# Mutating a minibinder against a Caudovirales tail fiber assembly protein

The target was a Caudovirales tail fiber assembly protein from Roseovarius indicus, possibly just one domain of it, and the binder was a 70-residue miniprotein.

Target sequence: METMMRKAKIEDGVVVNVEAVNPDSIPDHARGWPECPKWVRKGCAYDDETFSEPEPEPVTADMIEDEAERRVNMVASDRMQGRLLAERQALSAKADKTFDEQARADEIDGAFADIAAIWAASDALIEQDPIPQDFQDDKHWP

Starting design: MRRRIKFKSKEIRKAYNAVLIAKFRTQGALSRELYELRNVLSREEYQAASDRKDEIIAAFDRELEEIAAQ

The binder's first helix lay along an alanine-rich stretch of target helix, with Leu20, Ile21 and Phe24 covering target Ala113, Ala116, Ala117, Ala120 and Ala121. Polar contacts flanked this patch: binder Arg13 and Asn17 met target Glu127, Arg32 met Asp114, and Tyr35 met Glu107. From the binder's second helix, Tyr46 and Lys53 reached target Asp106.

All structures and binding outcomes here were computed, not measured. Each candidate was built on the current lead, the best design up to that point, and compared with it.

## 1. R38L

R38L was predicted to diminish binding sharply. Binder Arg38, in the first helix, had rested against target Ala103, and with leucine no reliable pose emerged. Arginine's reach or charge may have mattered, although it had formed no salt bridge.

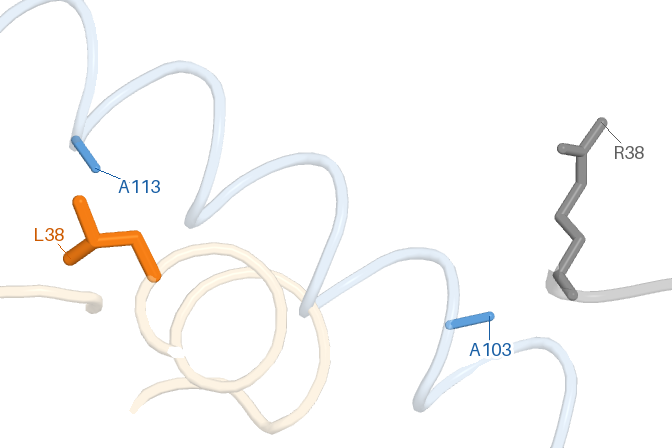
R38L laid onto the earlier pose near target Ala103 and Ala113, with the old side chain gray, the new one orange and target residues blue. These views use one predicted model apiece and draw its polar contacts as dashes; the discussion ignores those that don't recur across predictions.

## 2. F24V and G28I

With F24V and G28I together, predicted affinity decreased. Binder Phe24 had covered target Ala113, Ala116 and Ala117, while Gly28 only grazed Gly110, Ala113 and Asp114. The variant could not be placed with confidence. Lost aromatic surface, crowding at position 28, or both could have been responsible.

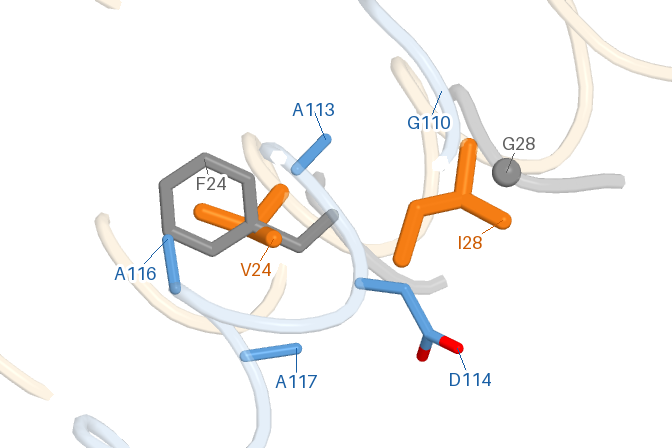
F24V and G28I beside target Gly110, Ala113, Asp114, Ala116 and Ala117.

## 3. K53R

K53R was expected to enhance affinity greatly, and it became the current lead. Both lysine and arginine formed a salt bridge from the second helix to target Asp106, while binder Phe24 lost touch with Ala113. The contacts did not explain so large a gain, but arginine's flat guanidinium group may have engaged the carboxylate better.

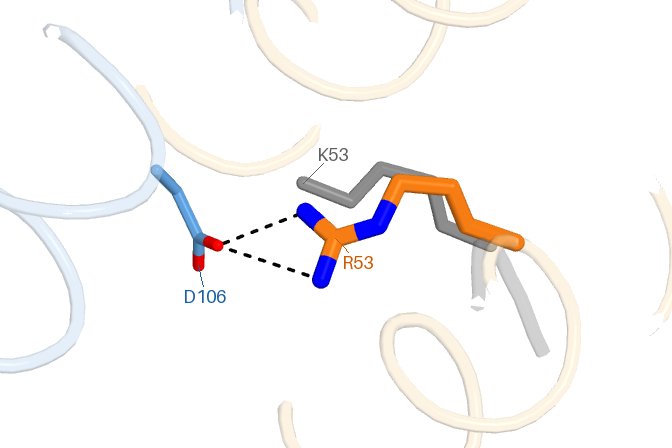
K53R beside target Asp106.

## 4. F24A

F24A made the design far less likely to bind, by the model. Alanine touched target Ala113 instead of Ala116 and Ala117, and the pose shifted. Binder Arg2 and Lys10 found new contacts, but Asn17 lost its hydrogen bond to Glu127, and Arg25 and Gln27 left their partners. The ring probably helped seat the helix.

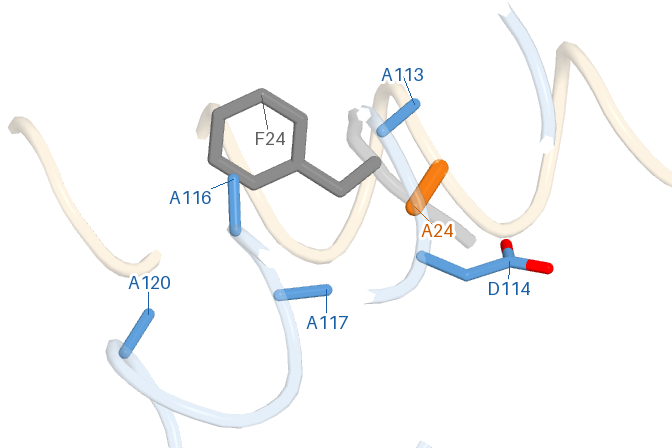
F24A with target Ala113, Asp114, Ala116, Ala117 and Ala120.

## 5. G28S

Predicted affinity fell steeply with G28S. Glycine had skimmed target Gly110, Ala113 and Asp114, whereas serine yielded no dependable pose. Along with the earlier isoleucine variant, this suggested that the helices passed too close here for a side chain.

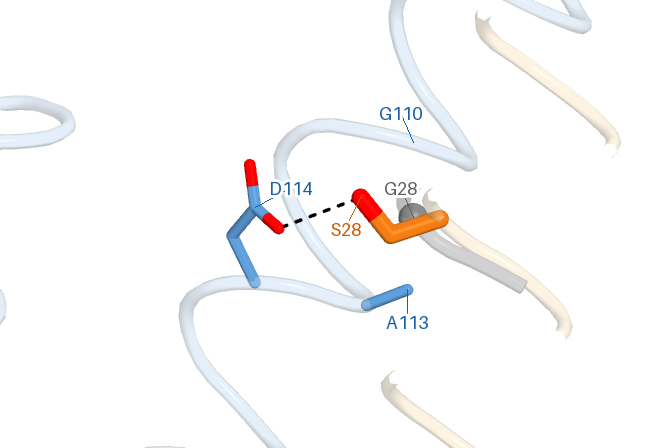
G28S facing target Gly110, Ala113 and Asp114.

## 6. Y35F

Y35F left predicted affinity about the same, and the lead kept its tyrosine. Phenylalanine still lay against target Ala103 and Glu107 but could not hydrogen-bond to Glu107. The hydroxyl apparently added little in this background.

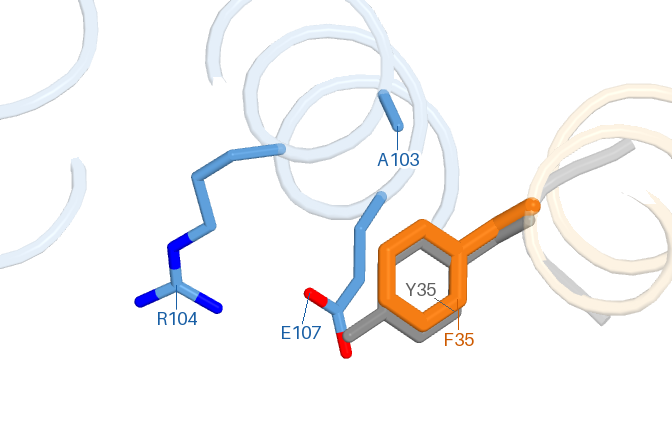
Y35F near target Ala103, Arg104 and Glu107.

## 7. R53Y

R53Y was expected to reduce affinity severely. It removed the positive charge that paired with target Asp106, and the model found no convincing pose. A tyrosine hydroxyl was presumably a poor substitute for a salt bridge.

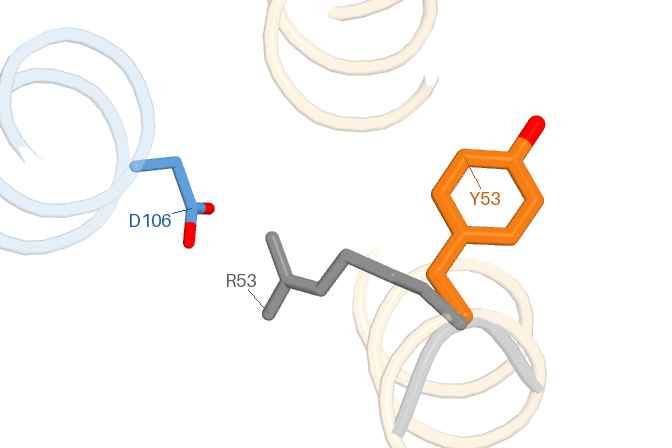
R53Y laid onto the earlier pose beside target Asp106.

## 8. F24Y

F24Y was predicted to boost binding, and it joined K53R in the current lead. Tyrosine kept the contacts with target Ala116 and Ala117 and extended to Ala120, while binder Arg2 gained a salt bridge to Asp123. Alanines leave a shallow surface, which the slightly longer aromatic side chain may have covered more fully.

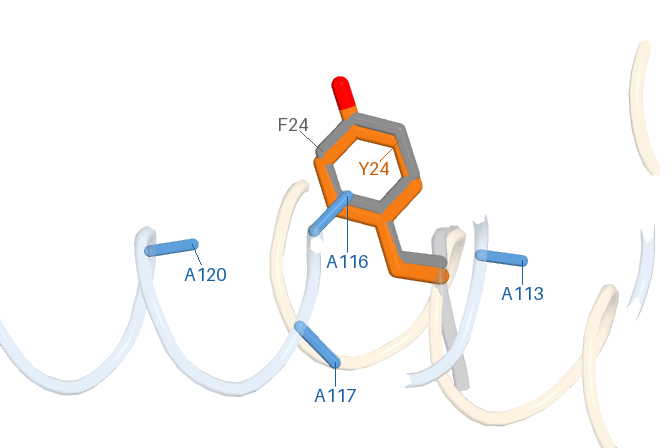
F24Y over target Ala113, Ala116, Ala117 and Ala120.

## 9. R53F

With R53F, the design was much less likely to bind, by the model. Phenylalanine offered nothing to replace the salt bridge to target Asp106, and no trustworthy pose resulted. As with tyrosine, a neutral ring seemed ill suited to this acidic spot.

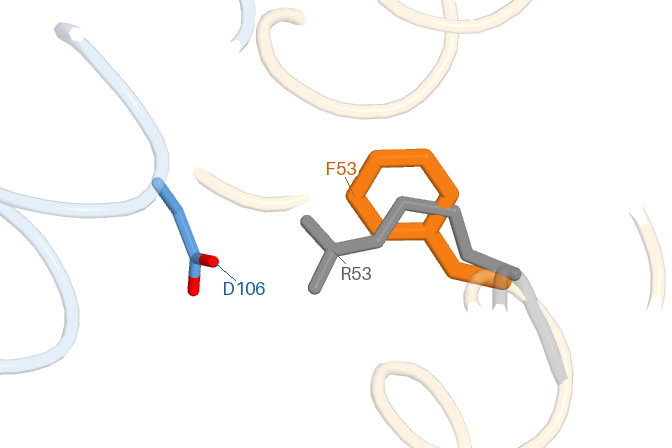
R53F laid onto the earlier pose next to target Asp106.

## 10. R25W

R25W brought a large decrease in predicted affinity. Tryptophan touched Pro142, at the target's C-terminus, just as arginine had, and binder Asn17 lost contact with Ala124. These small changes hardly accounted for the drop, though the rigid, uncharged ring may have fitted this edge less well.

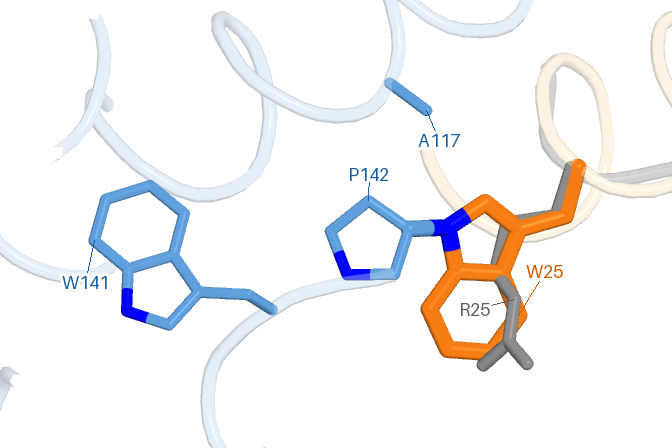
R25W near target Ala117, Trp141 and Pro142.

## 11. I21L and R38M

The pairing of I21L and R38M was predicted to diminish binding heavily. The binder adopted a different pose, with position 21 moving from target Ala120 and Ala121 to Ala116 and Ala117. Met38 only brushed Lys97, where arginine had lain against Phe99 and Ala103. The loss echoed R38L, but it could not be assigned to either mutation.

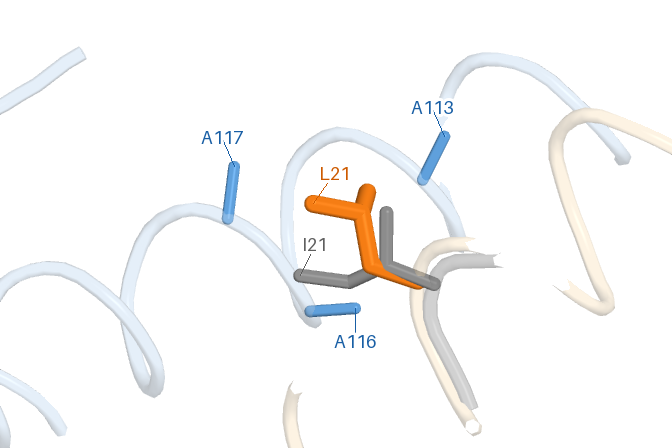
I21L with target Ala113, Ala116 and Ala117, the old binder laid onto the new pose.

## 12. N17Y

N17Y was expected to reduce affinity substantially. Asparagine had touched target Ala124 and hydrogen-bonded to Glu127, whereas tyrosine sat against Trp119 and Ala120 in a different pose. The ring may not have fitted among its existing neighbours in the original arrangement.

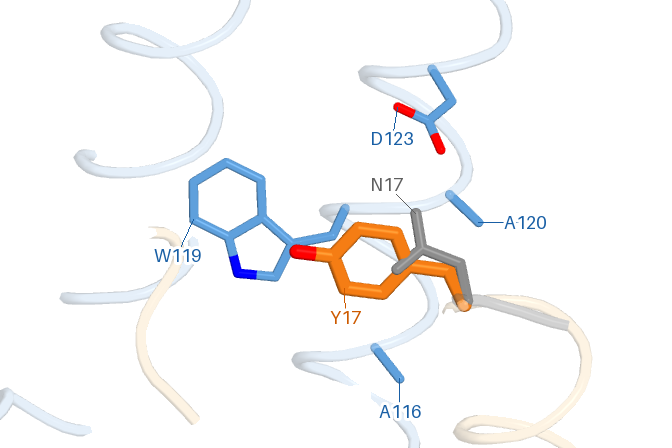
N17Y with target Ala116, Trp119, Ala120 and Asp123, the old binder laid onto the new pose.

## 13. L20Y

Predicted affinity decreased sharply with L20Y. Tyrosine retained leucine's contact with target Ala120, and binder Tyr24 gained Ala113, but Asn17 came away from Ala124 and Ile21 from Ala121. The extra bulk may have pried that part of the helix off the target.

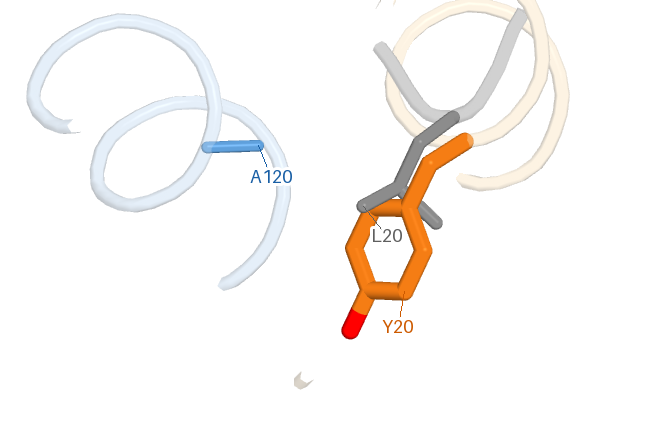
L20Y against target Ala120.

## 14. R13A and N17Y

R13A combined with N17Y increased predicted affinity, and both were carried into the current lead. Ala13 gave up the salt bridge to target Glu127, but Tyr17 now lay across Asp123, Ala124 and Glu127. Binder Arg4 gained contact with Ile126 and Lys10 hydrogen-bonded to the Glu127 backbone, while Arg2 lost its bridge to Asp123.

Since N17Y alone had fared poorly on the same lead, its effect depended on position 13, one helical turn away. Trimming the arginine probably made room for the ring. R13A was not tried alone.

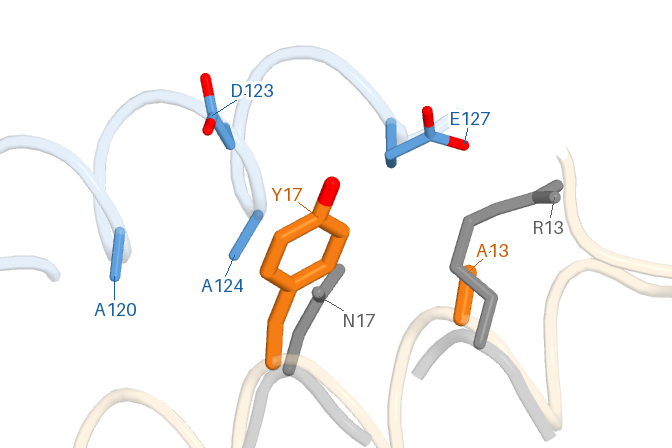
R13A and N17Y near target Ala120, Asp123, Ala124 and Glu127.

## 15. R53K

R53K, a return to the starting residue, was predicted to diminish binding greatly. Lysine still bridged to target Asp106, but the pose shifted, separating binder Arg4 from Ile126 and Arg38 from Phe99. Positive charge alone seemed insufficient, pointing again to arginine's shape and reach.

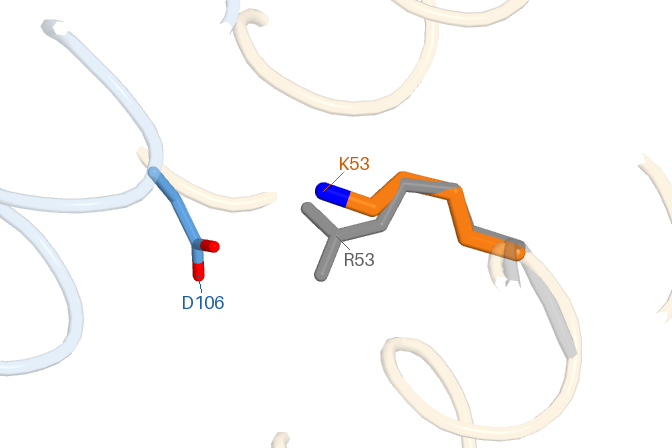
R53K beside target Asp106.

## 16. A13K

A13K made the design less likely to bind, by the model. Lysine restored a salt bridge to target Glu127, which alanine had scarcely reached. However, binder Arg4 lost Ile126 and Lys10 lost its hydrogen bond to the Glu127 backbone. With Tyr17 present, a long side chain here apparently cost more than its ion pair gained.

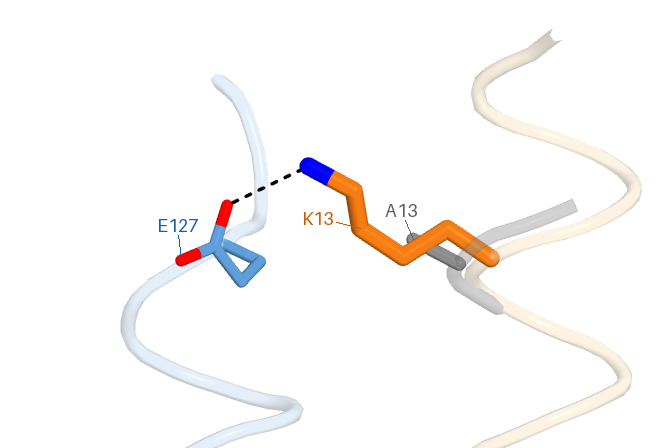
A13K next to target Glu127.

## 17. Y24F and Y35F

Together, Y24F and Y35F were expected to reduce affinity drastically. The pose shifted: position 24 left the alanine patch for target Leu85 and Arg88, and position 35 left Ala103 and Glu107 for Asp96. Earlier single mutations had favored tyrosine at 24 and shown no preference at 35. That made Y24F the likelier contributor, though neither was tested alone on this lead.

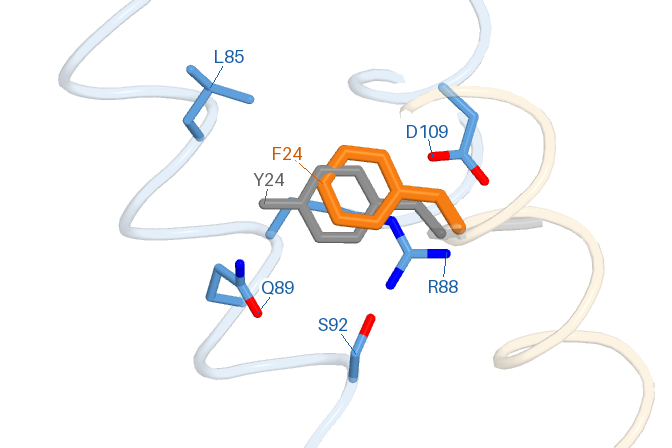
Y24F with target Leu85, Arg88, Gln89, Ser92 and Asp109, the old binder laid onto the new pose.

## 18. Y46Q

Y46Q caused a steep decrease in predicted affinity. In the second helix, Tyr46 had nestled against target Phe99 and Ala103 while hydrogen-bonding to Asp106. Glutamine held no consistent target contact, and the binder took a different pose. Although it can hydrogen-bond, it probably lacked the ring's reach and packing surface.

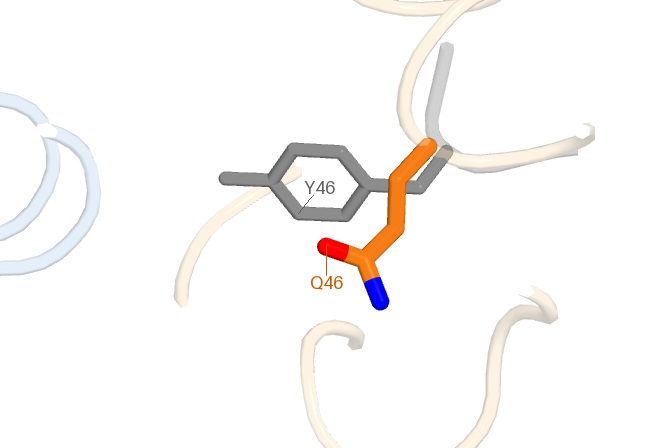
Y46Q, with the old binder laid onto the new pose and no target residue close enough to be drawn.

## 19. R38I and Y46I

R38I with Y46I was predicted to diminish binding severely. Both original residues had contacted target Phe99 and Ala103, and Tyr46 had also bonded to Asp106. The variant had no credible pose. The two effects could not be separated, but short, branched side chains seemed unable to replace this pair.

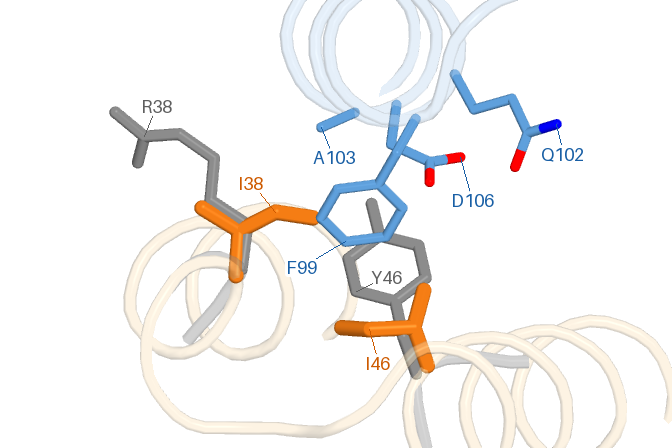
R38I and Y46I laid onto the earlier pose near target Phe99, Gln102, Ala103 and Asp106.

## What the target favors

The best design was candidate 14, carrying R13A, N17Y, F24Y and K53R. It had a confidently modelled interface and far higher predicted affinity than the start.

Final design: MRRRIKFKSKEIAKAYYAVLIAKYRTQGALSRELYELRNVLSREEYQAASDRRDEIIAAFDRELEEIAAQ

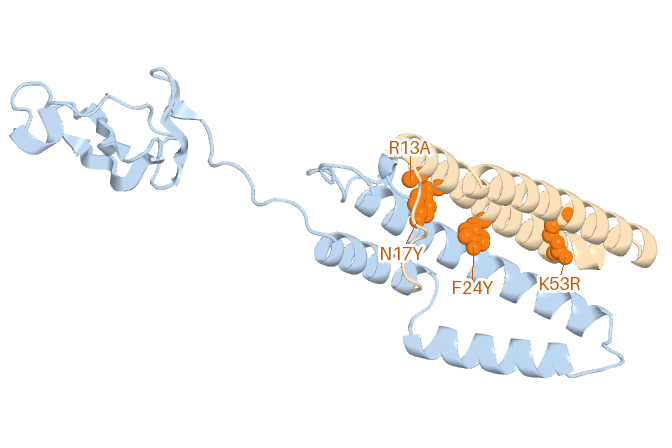
The whole final complex, with the target pale blue, the binder pale orange and side chains that differ from the start as orange spheres.

Over the target's alanine patch, the predictions favored a close fit: binder Tyr24, Leu20 and Ile21 for coverage, and glycine at 28. Shrinking position 24 or enlarging 20 or 28 was unfavorable.

Around target Phe99, Ala103 and Asp106, they favored long side chains combining packing surface with polar ends, namely binder Arg38 and Tyr46, plus arginine specifically at 53. Position 35 accepted either tyrosine or phenylalanine when changed alone. Binder Arg32 and Arg43 stayed in contact with target Asp114 and Phe99, respectively, but were never varied.

Near target Glu127, the predictions favored binder Tyr17 only when paired with the small Ala13. They argued against a long cationic side chain at 13 beside that ring, tryptophan at 25, aliphatic replacements at 38, and lysine or aromatics at 53.